Scientist: The target is a DUF2849 domain-containing protein from Nisaea. Its site combines loops with parts of strand and helix, and the starting design is a helical minibinder of 87 residues.

Target sequence: MKEKNQVMTANRLGDGAVVYLAEDDDWVLSLDAAEIAESEEEAIRLEERAGLAMKQQKVVGPYLFAVSVTGEYVAPISQREIIRAAGPTVGTDLPETTPLR

Starting binder: ESIRERIRRIYYILERMAKRVKKKRYRRYELEDVLMLLDAYEKQLDELIPDGEEDEEEYSESVLYYIRKIRNVIRKLRREIRAALAQ

Folding the sequences together gives this model.
């Protein structure tokens, strides 16, 4: 069966930033702080929480993507998601002042 | 957040995105993300003030002005981004 480790990502409506769903319905900028679903049941729960965030107009375009977990590091399987997670969205030239890296 | 504040926020975000596209400071995934954001903002606008109902008197002239500006920006950005992605 295909991959069990998945993360929920979206774009935050308030600034357009790439974000990942974390604990307590928080949306974080870093993939390594994201909650990882390790089963289809957990993935469904991520989808439900992302749906609520959409209803609350916090995010747009939520979707699950597969990750691999190597020790303490989480990496997307697809190249598109690797680039999306690693690249600062041009340092988030949104209303600052979130220091990134 | 009032309708007026939300519309102004959307306009602000779109103007910043337009600057980035104009300066060619973007990666391809960013263009794809922007297209998705444009669809979402357009849907929010249509839910607030359906296209063709922009002349209802319950909205101030400034709200209607920004809505028209936003719809124009979305159309232009969508065209520019699709052209860039087609390269």
């Amino acid at each position: 069966m295909k991959e069990k480790n998945q993360v929920m990502t979206a774009n935050r409506l308030g600034d357009g930033a790439v974000v990942y769903l974390a604990e307590d319905d928080d949306w974080v900028l870093s993939l390594d702080a994201a909650e990882i679903a390790e089963s289809e049941e957990e993935a469904i729960r991520l989808e439900e929480r992302a749906g609520l965030a959409m209803k609350q107009q916090k995010v747009v375009g939520p979707y699950l993507f597969a990750v691999s977990v190597t020790g303490e590091y989480v990496a997307p399987i697809s190249q598109r998601e690797i680039i999306r997670a690693a690249g600062p969205t041009v340092g988030t030239d949104l209303p600052e002042t979130t220091p990134l890296r | 957040e009032s309708i007026r504040e939300r519309i102004r926020r959307i306009y602000y975000i779109l103007e910043r995105m337009a600057k980035r596209v104009k300066k060619k400071r973007y990666r391809r995934y960013e263009l794809e993300d922007v297209l998705m954001l444009l669809d979402a903002y357009e849907k929010q606008l249509d839910e607030l003030i359906p296209d063709g109902e922009e002349d209802e008197e319950e909205y101030s002239e400034s709200v209607l002005y920004y809505i028209r500006k936003i719809r124009n920006v979305i159309r232009k950005l969508r065209r520019e981004i699709r052209a860039a992605l087609a390269q």

How do the two meet?

Colleague: All the structures and outcomes here come from computation, not experiment. On the binder's second helix, E32 forms a salt bridge with target R80, and D33 with target R80 and R84. Further along, binder L37 and A40 rest on target V60, and binder Y41 on target L13. The first helix lies against target loops.

Scientist: Good or bad for binding: R6H+R20H+E32Q+Q44A?

Colleague: Bad, by prediction, so the starting design remains the parent. In it, binder R20 leans on target V90 and binder E32 pairs with target R80, while R6 and Q44 contribute little contact. The variant cannot be placed reliably. Losing the charge pair may hurt, but the four substitutions cannot be separated.

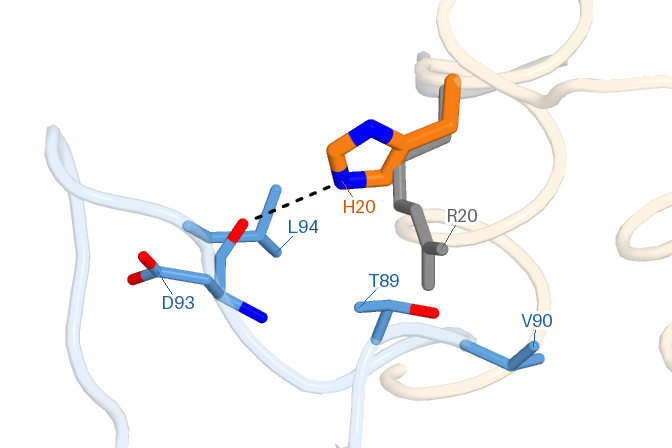
Binder R20H near target T89, V90, D93 and L94, with the old side chain gray, the new one orange and target residues blue. These views use one predicted model apiece and draw its polar contacts as dashes; the text follows the consensus of the predictions, so the two can differ.

Scientist: Does R27K reduce how well the binder holds onto the target?

Colleague: No, the predicted hold is about the same, and the parent stays. This loop arginine lies against target I83, which lysine only grazes. Both are long and positive, which may make them interchangeable here.

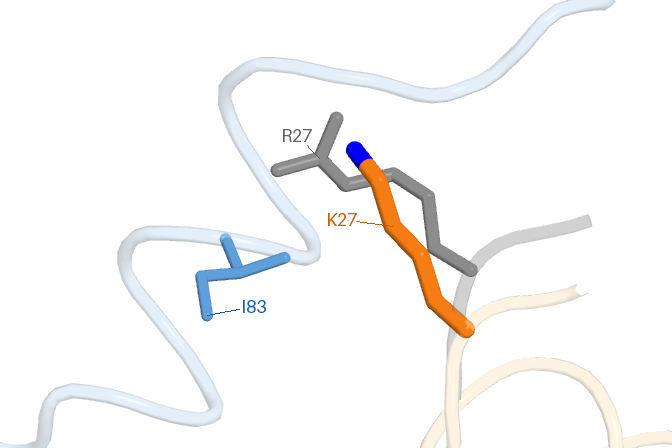
Binder R27K beside target I83.

Scientist: Say we put R9T+Y29D into the binder. Gain, loss, or no real change?

Colleague: No real change is predicted, so neither is kept. Position 9 on the first helix brushes target G14 either way. On the second helix, Y29 covers target I83 and R84, whereas aspartate meets target R80, perhaps an even trade.

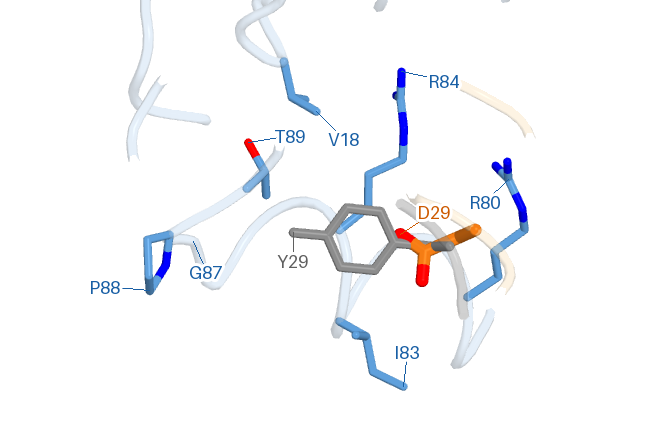
Binder Y29D with target R80, I83, R84 and their neighbours.

Scientist: Will E30H+M36L let the binder engage the target more strongly?

Colleague: Yes, far more strongly in the model, and this becomes the parent. Both sit on the second helix. Where E30 touches target V90, histidine settles against target I83, R84, G87 and P88. M36 rests on target G61, while leucine only skims target V60 and G61. The ring's broader fit is a plausible cause, outweighing a lost hydrogen bond from binder D33 to target N11, but neither substitution appears alone.

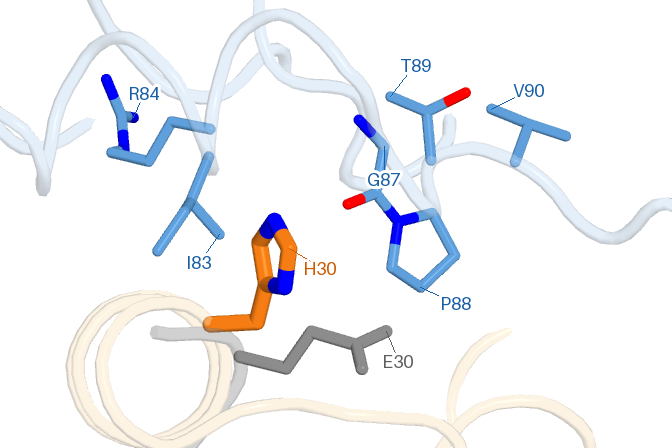
Binder E30H among target I83, R84, G87, P88 and V90.

Scientist: Is Y12R+E15D+R27I+L37M expected to enhance or reduce affinity?

Colleague: It is expected to reduce it greatly, so the parent stands. Binder Y12 and E15 have no stable partners in the parent, but R27 meets target I83, and L37 nestles among target N11, G16 and V60. The variant has no dependable pose. Longer methionine might fit that spot poorly, though any of the four could contribute.

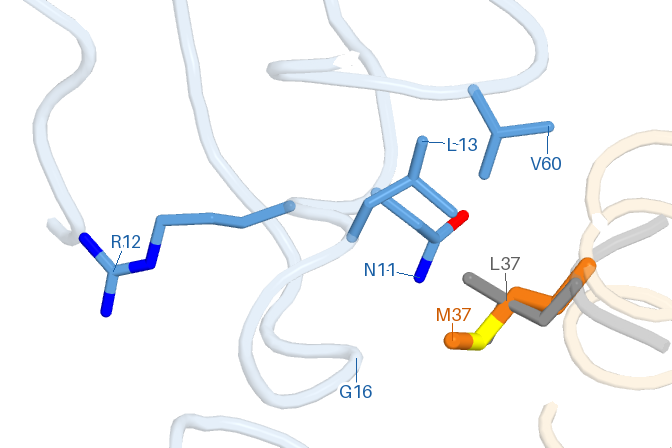
Binder L37M with target N11, L13, G16 and V60.

Scientist: Does binding get worse or better with R9L+Y12I+R16H+Y66V?

Colleague: Worse, the prediction says, and the variant is dropped. On the first helix, R16 just reaches target G91, while histidine hydrogen-bonds to target D93 and lies against target L94. The other three positions make little or no contact. Binder R20 gains a salt bridge with target D93, but binder H30 loses target I83 and G87, which may cost more than the new contacts bring.

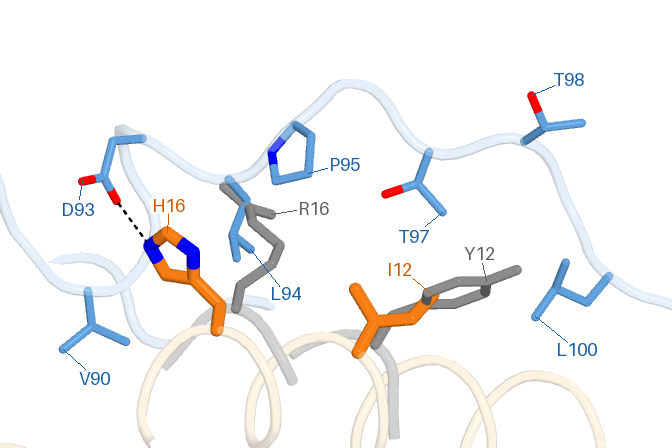
Binder R16H and Y12I near target D93, L94, P95 and T98.

Scientist: Good or bad for binding: Y26L?

Colleague: Neither, as computed, so the parent is unchanged. The loop tyrosine only brushes target P88, and leucine finds no lasting partner. The ring seems to offer little here.

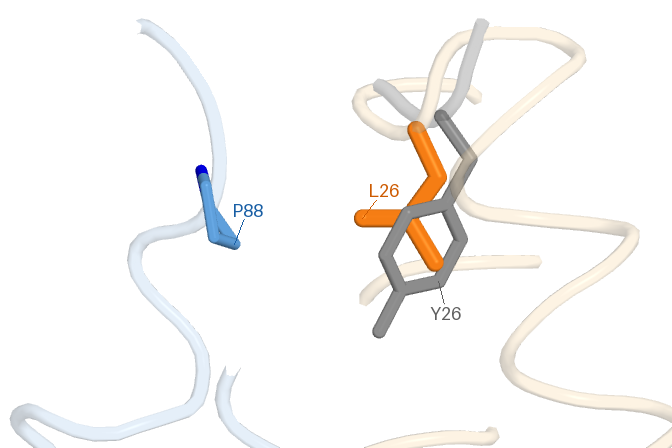
Binder Y26L near target P88.

Scientist: Does Y12R alone loosen the binder's hold?

Colleague: Yes, the predicted hold is reduced, so tyrosine stays. It has no consistent contact in the parent, and arginine merely grazes target T98, so local contacts explain little. Further away, binder D33 regains its hydrogen bond to target N11, while binder H30 again loses target I83 and G87, suggesting an indirect effect.

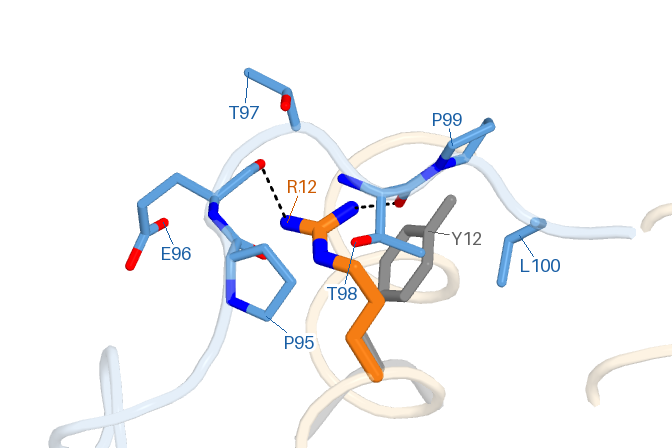
Binder Y12R alongside the target stretch from P95 to L100.

Scientist: Say we introduce Y29E. Gain, loss, or no real change?

Colleague: A predicted gain, and this is the new parent. Glutamate keeps the tyrosine's contacts with target R80 and I83. Elsewhere, binder R20 pairs with target D93, and binder Q44 hydrogen-bonds to target Q57. A negative charge probably suits the nearby arginines. Aspartate, tried with R9T on another parent, brings no gain, so glutamate's extra reach may matter too.

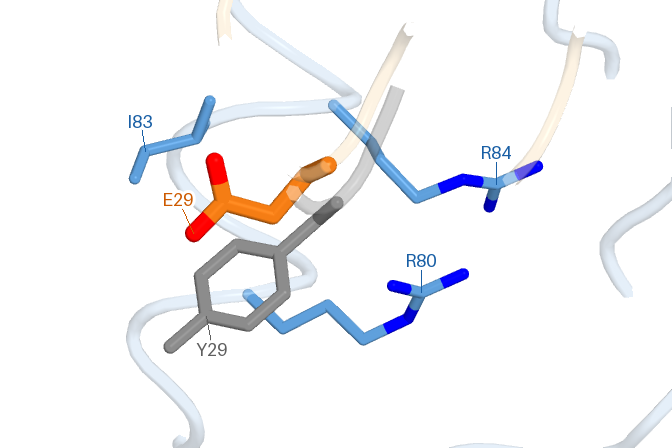
Binder Y29E with target R80, I83 and R84.

Scientist: Will D33W+Y41R make the binder engage more strongly?

Colleague: No, far less strongly by prediction, and both are discarded. In the parent, D33 bridges target R80 and R84, while Y41 lies on target L13 and hydrogen-bonds to its backbone. No trustworthy pose emerges for the variant. Tryptophan replaces a small acid with neutral bulk, and arginine replaces a ring with a flexible positive chain. Either could be responsible.

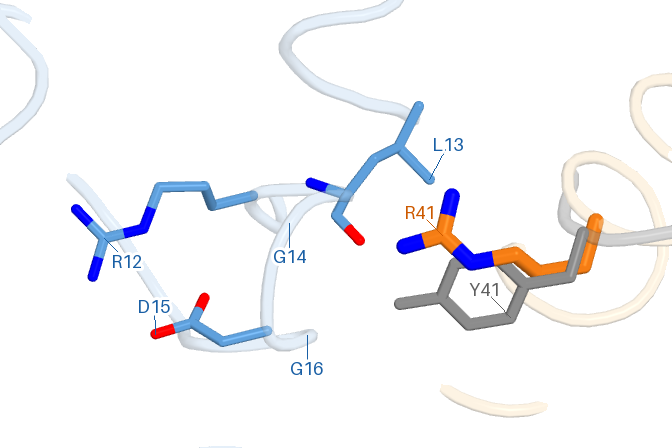
Binder Y41R, laid onto the parent's pose, near target R12, L13 and G14.

Scientist: Is R16W+H30E expected to be affinity-enhancing or affinity-reducing?

Colleague: Expected to be strongly reducing, so the parent is retained. R16 hardly reaches target D93, but H30 fits against target R84, G87 and P88 and hydrogen-bonds to the backbone of that proline. The variant's placement is uncertain. That agrees with histidine being valuable, although the bulky tryptophan could also be at fault.

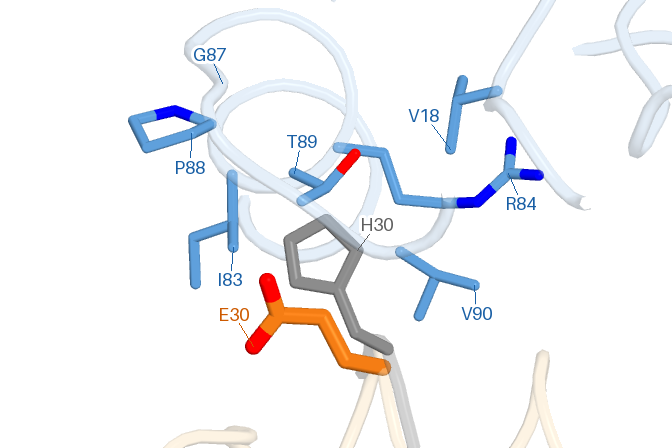
Binder H30E with target R84, G87, P88 and T89.

Scientist: Is binding worse or better with Y12R+E29Y+H30F+Y41F?

Colleague: Much worse in the model, so none carries forward. The binder shifts on the target. F30 loses the histidine's contacts, and F41 still touches target L13 but lacks the backbone hydrogen bond. Y29 meets target R80, I83 and R84, while binder position 12 stays unengaged. Plain rings may be poor replacements for hydrogen-bonding ones, but the other two substitutions are already suspect.

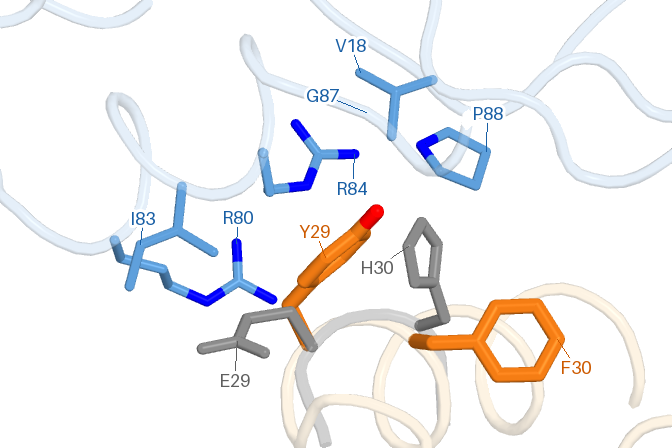
Binder E29Y and H30F near target R80, I83, R84 and P88, with the parent laid onto the new pose.

Scientist: Good or bad for binding: R25Q+E29Y+D33E+Y41F?

Colleague: Very bad, as predicted, and the parent stays. Loop residue R25 only skims target P88, whereas E29 and D33 face the target's arginines and Y41 holds target L13. Glutamate at 33 keeps the charge but may be too long. Without a reliable pose or separate variants, that remains a guess.

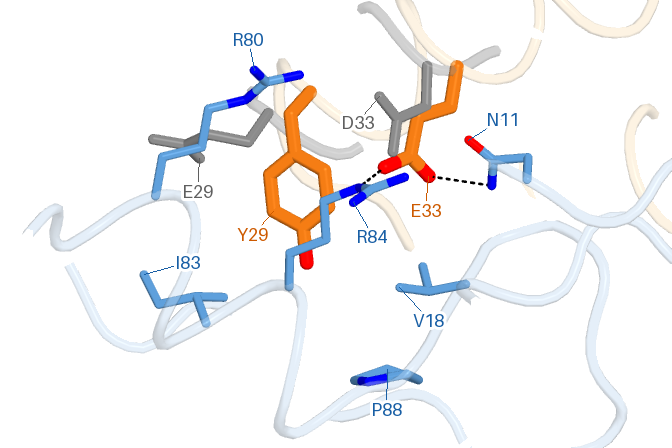
Binder D33E and E29Y with target N11, R80, I83 and R84.

Scientist: Does I7V+M17F+Y26L+V34I reduce the hold on the target?

Colleague: No, the computed hold becomes firmer, making this the parent. F17 on the first helix and L26 in the loop rest on target V90, as their predecessors do. On the second helix, V34 scarcely reaches that valine, while the larger isoleucine presses against it. Position 7 stays out of contact. A snugger hydrophobic cluster is a reasonable inference, though no single substitution can take the credit.

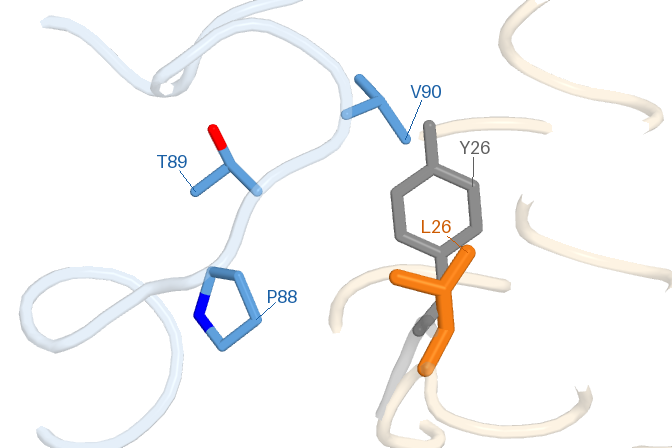
Binder Y26L with target P88, T89 and V90.

Scientist: Say we make Y41F by itself. Gain, loss, or no real change?

Colleague: A large predicted loss, so tyrosine is kept. Phenylalanine retains the ring that lies on target L13 but lacks the hydroxyl for bonding to its backbone, and the variant has no convincing pose. Since nothing else changes, that hydrogen bond looks like an anchor. Its absence may also help explain the earlier variants that replace Y41.

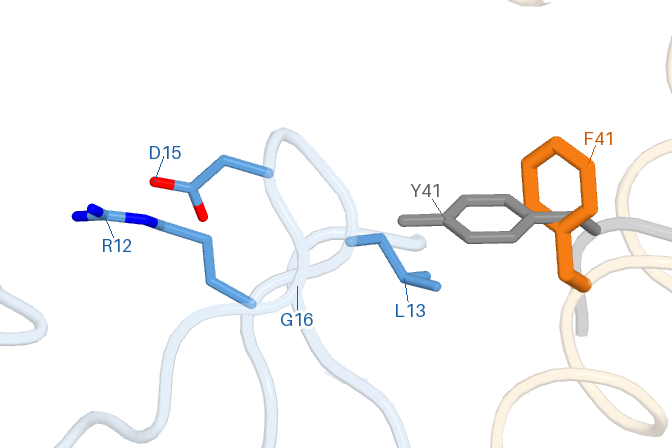
Binder Y41F, laid onto the parent's pose, with target R12, L13, D15 and G16.

Scientist: Will V63T let the binder engage more strongly?

Colleague: No, about as strongly in the model, and it is not adopted. Neither side chain at this third-helix position engages the target. Binder H30 gains a hydrogen bond to the backbone of target I83, without evident benefit.

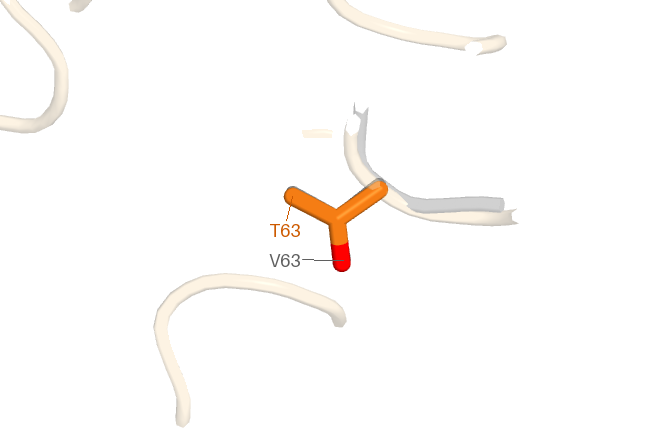
Binder V63T, with no target residue close enough to draw.

Scientist: Is R9L+I13V+R20N+L36F expected to raise or lower affinity?

Colleague: It is expected to lower it sharply, leaving the parent in place. There, R20 hydrogen-bonds to the backbone of target T89 and V90 and forms a salt bridge with target D93. Binder I13 touches target D15, L36 rests on target V60, and R9 grazes target G14. The variant cannot be positioned with confidence. Short, neutral asparagine is unlikely to replace the arginine's network, and phenylalanine might crowd target V60, but the cause is unresolved.

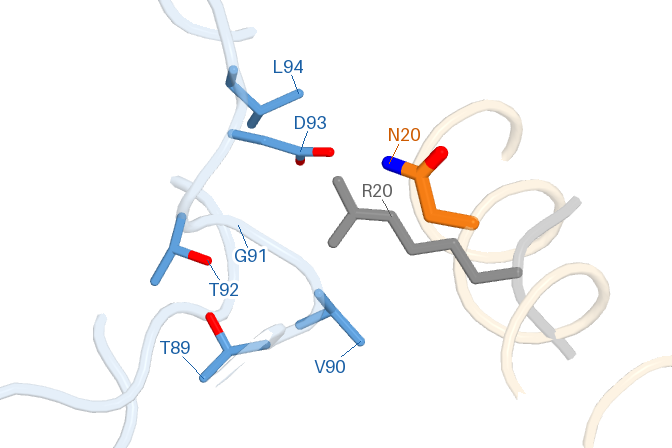
Binder R20N, laid onto the parent's pose, near target T89, V90 and D93.

Scientist: Which design is best overall?

Colleague: The one carrying I7V+M17F+Y26L+Y29E+E30H+V34I+M36L. Its interface is modelled with confidence, and its predicted binding is far better than the starting design's.

Final binder: ESIRERVRRIYYILERFAKRVKKKRLRREHLEDILLLLDAYEKQLDELIPDGEEDEEEYSESVLYYIRKIRNVIRKLRREIRAALAQ

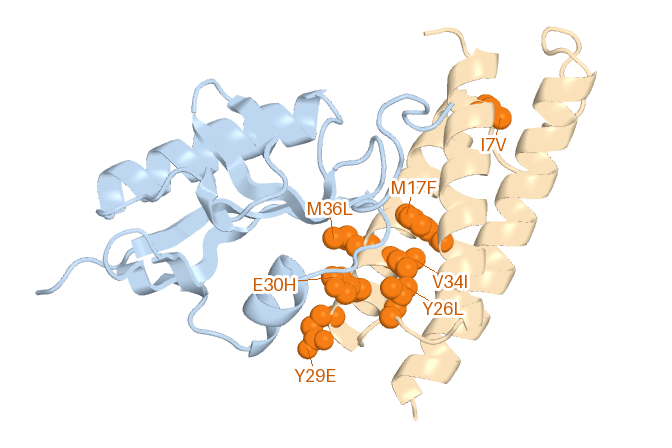
The final complex, with the target pale blue, the binder pale orange and side chains that differ from the start as orange spheres.

Scientist: What does this target want from a binder?

Colleague: The predictions favor a second helix that does most of the work. The clearest requirement is tyrosine at 41, bonding to the backbone of target L13. Acids at 29, 32 and 33 suit the patch around target R80 and R84, and histidine at 30 fits beside target P88. Binder L36, L37 and A40 cover target V60, hydrophobic side chains at 17, 26 and 34 gather around target V90, and arginine at 20 links that loop's backbone with target D93.

They disfavor removing the hydroxyl at binder position 41 or placing arginine at 12. Replacing binder R20, H30, D33 or L37 also looks risky, though that evidence comes from combined substitutions. Overall, they favor keeping the polar anchors intact, with close hydrophobic packing around the target's two valines.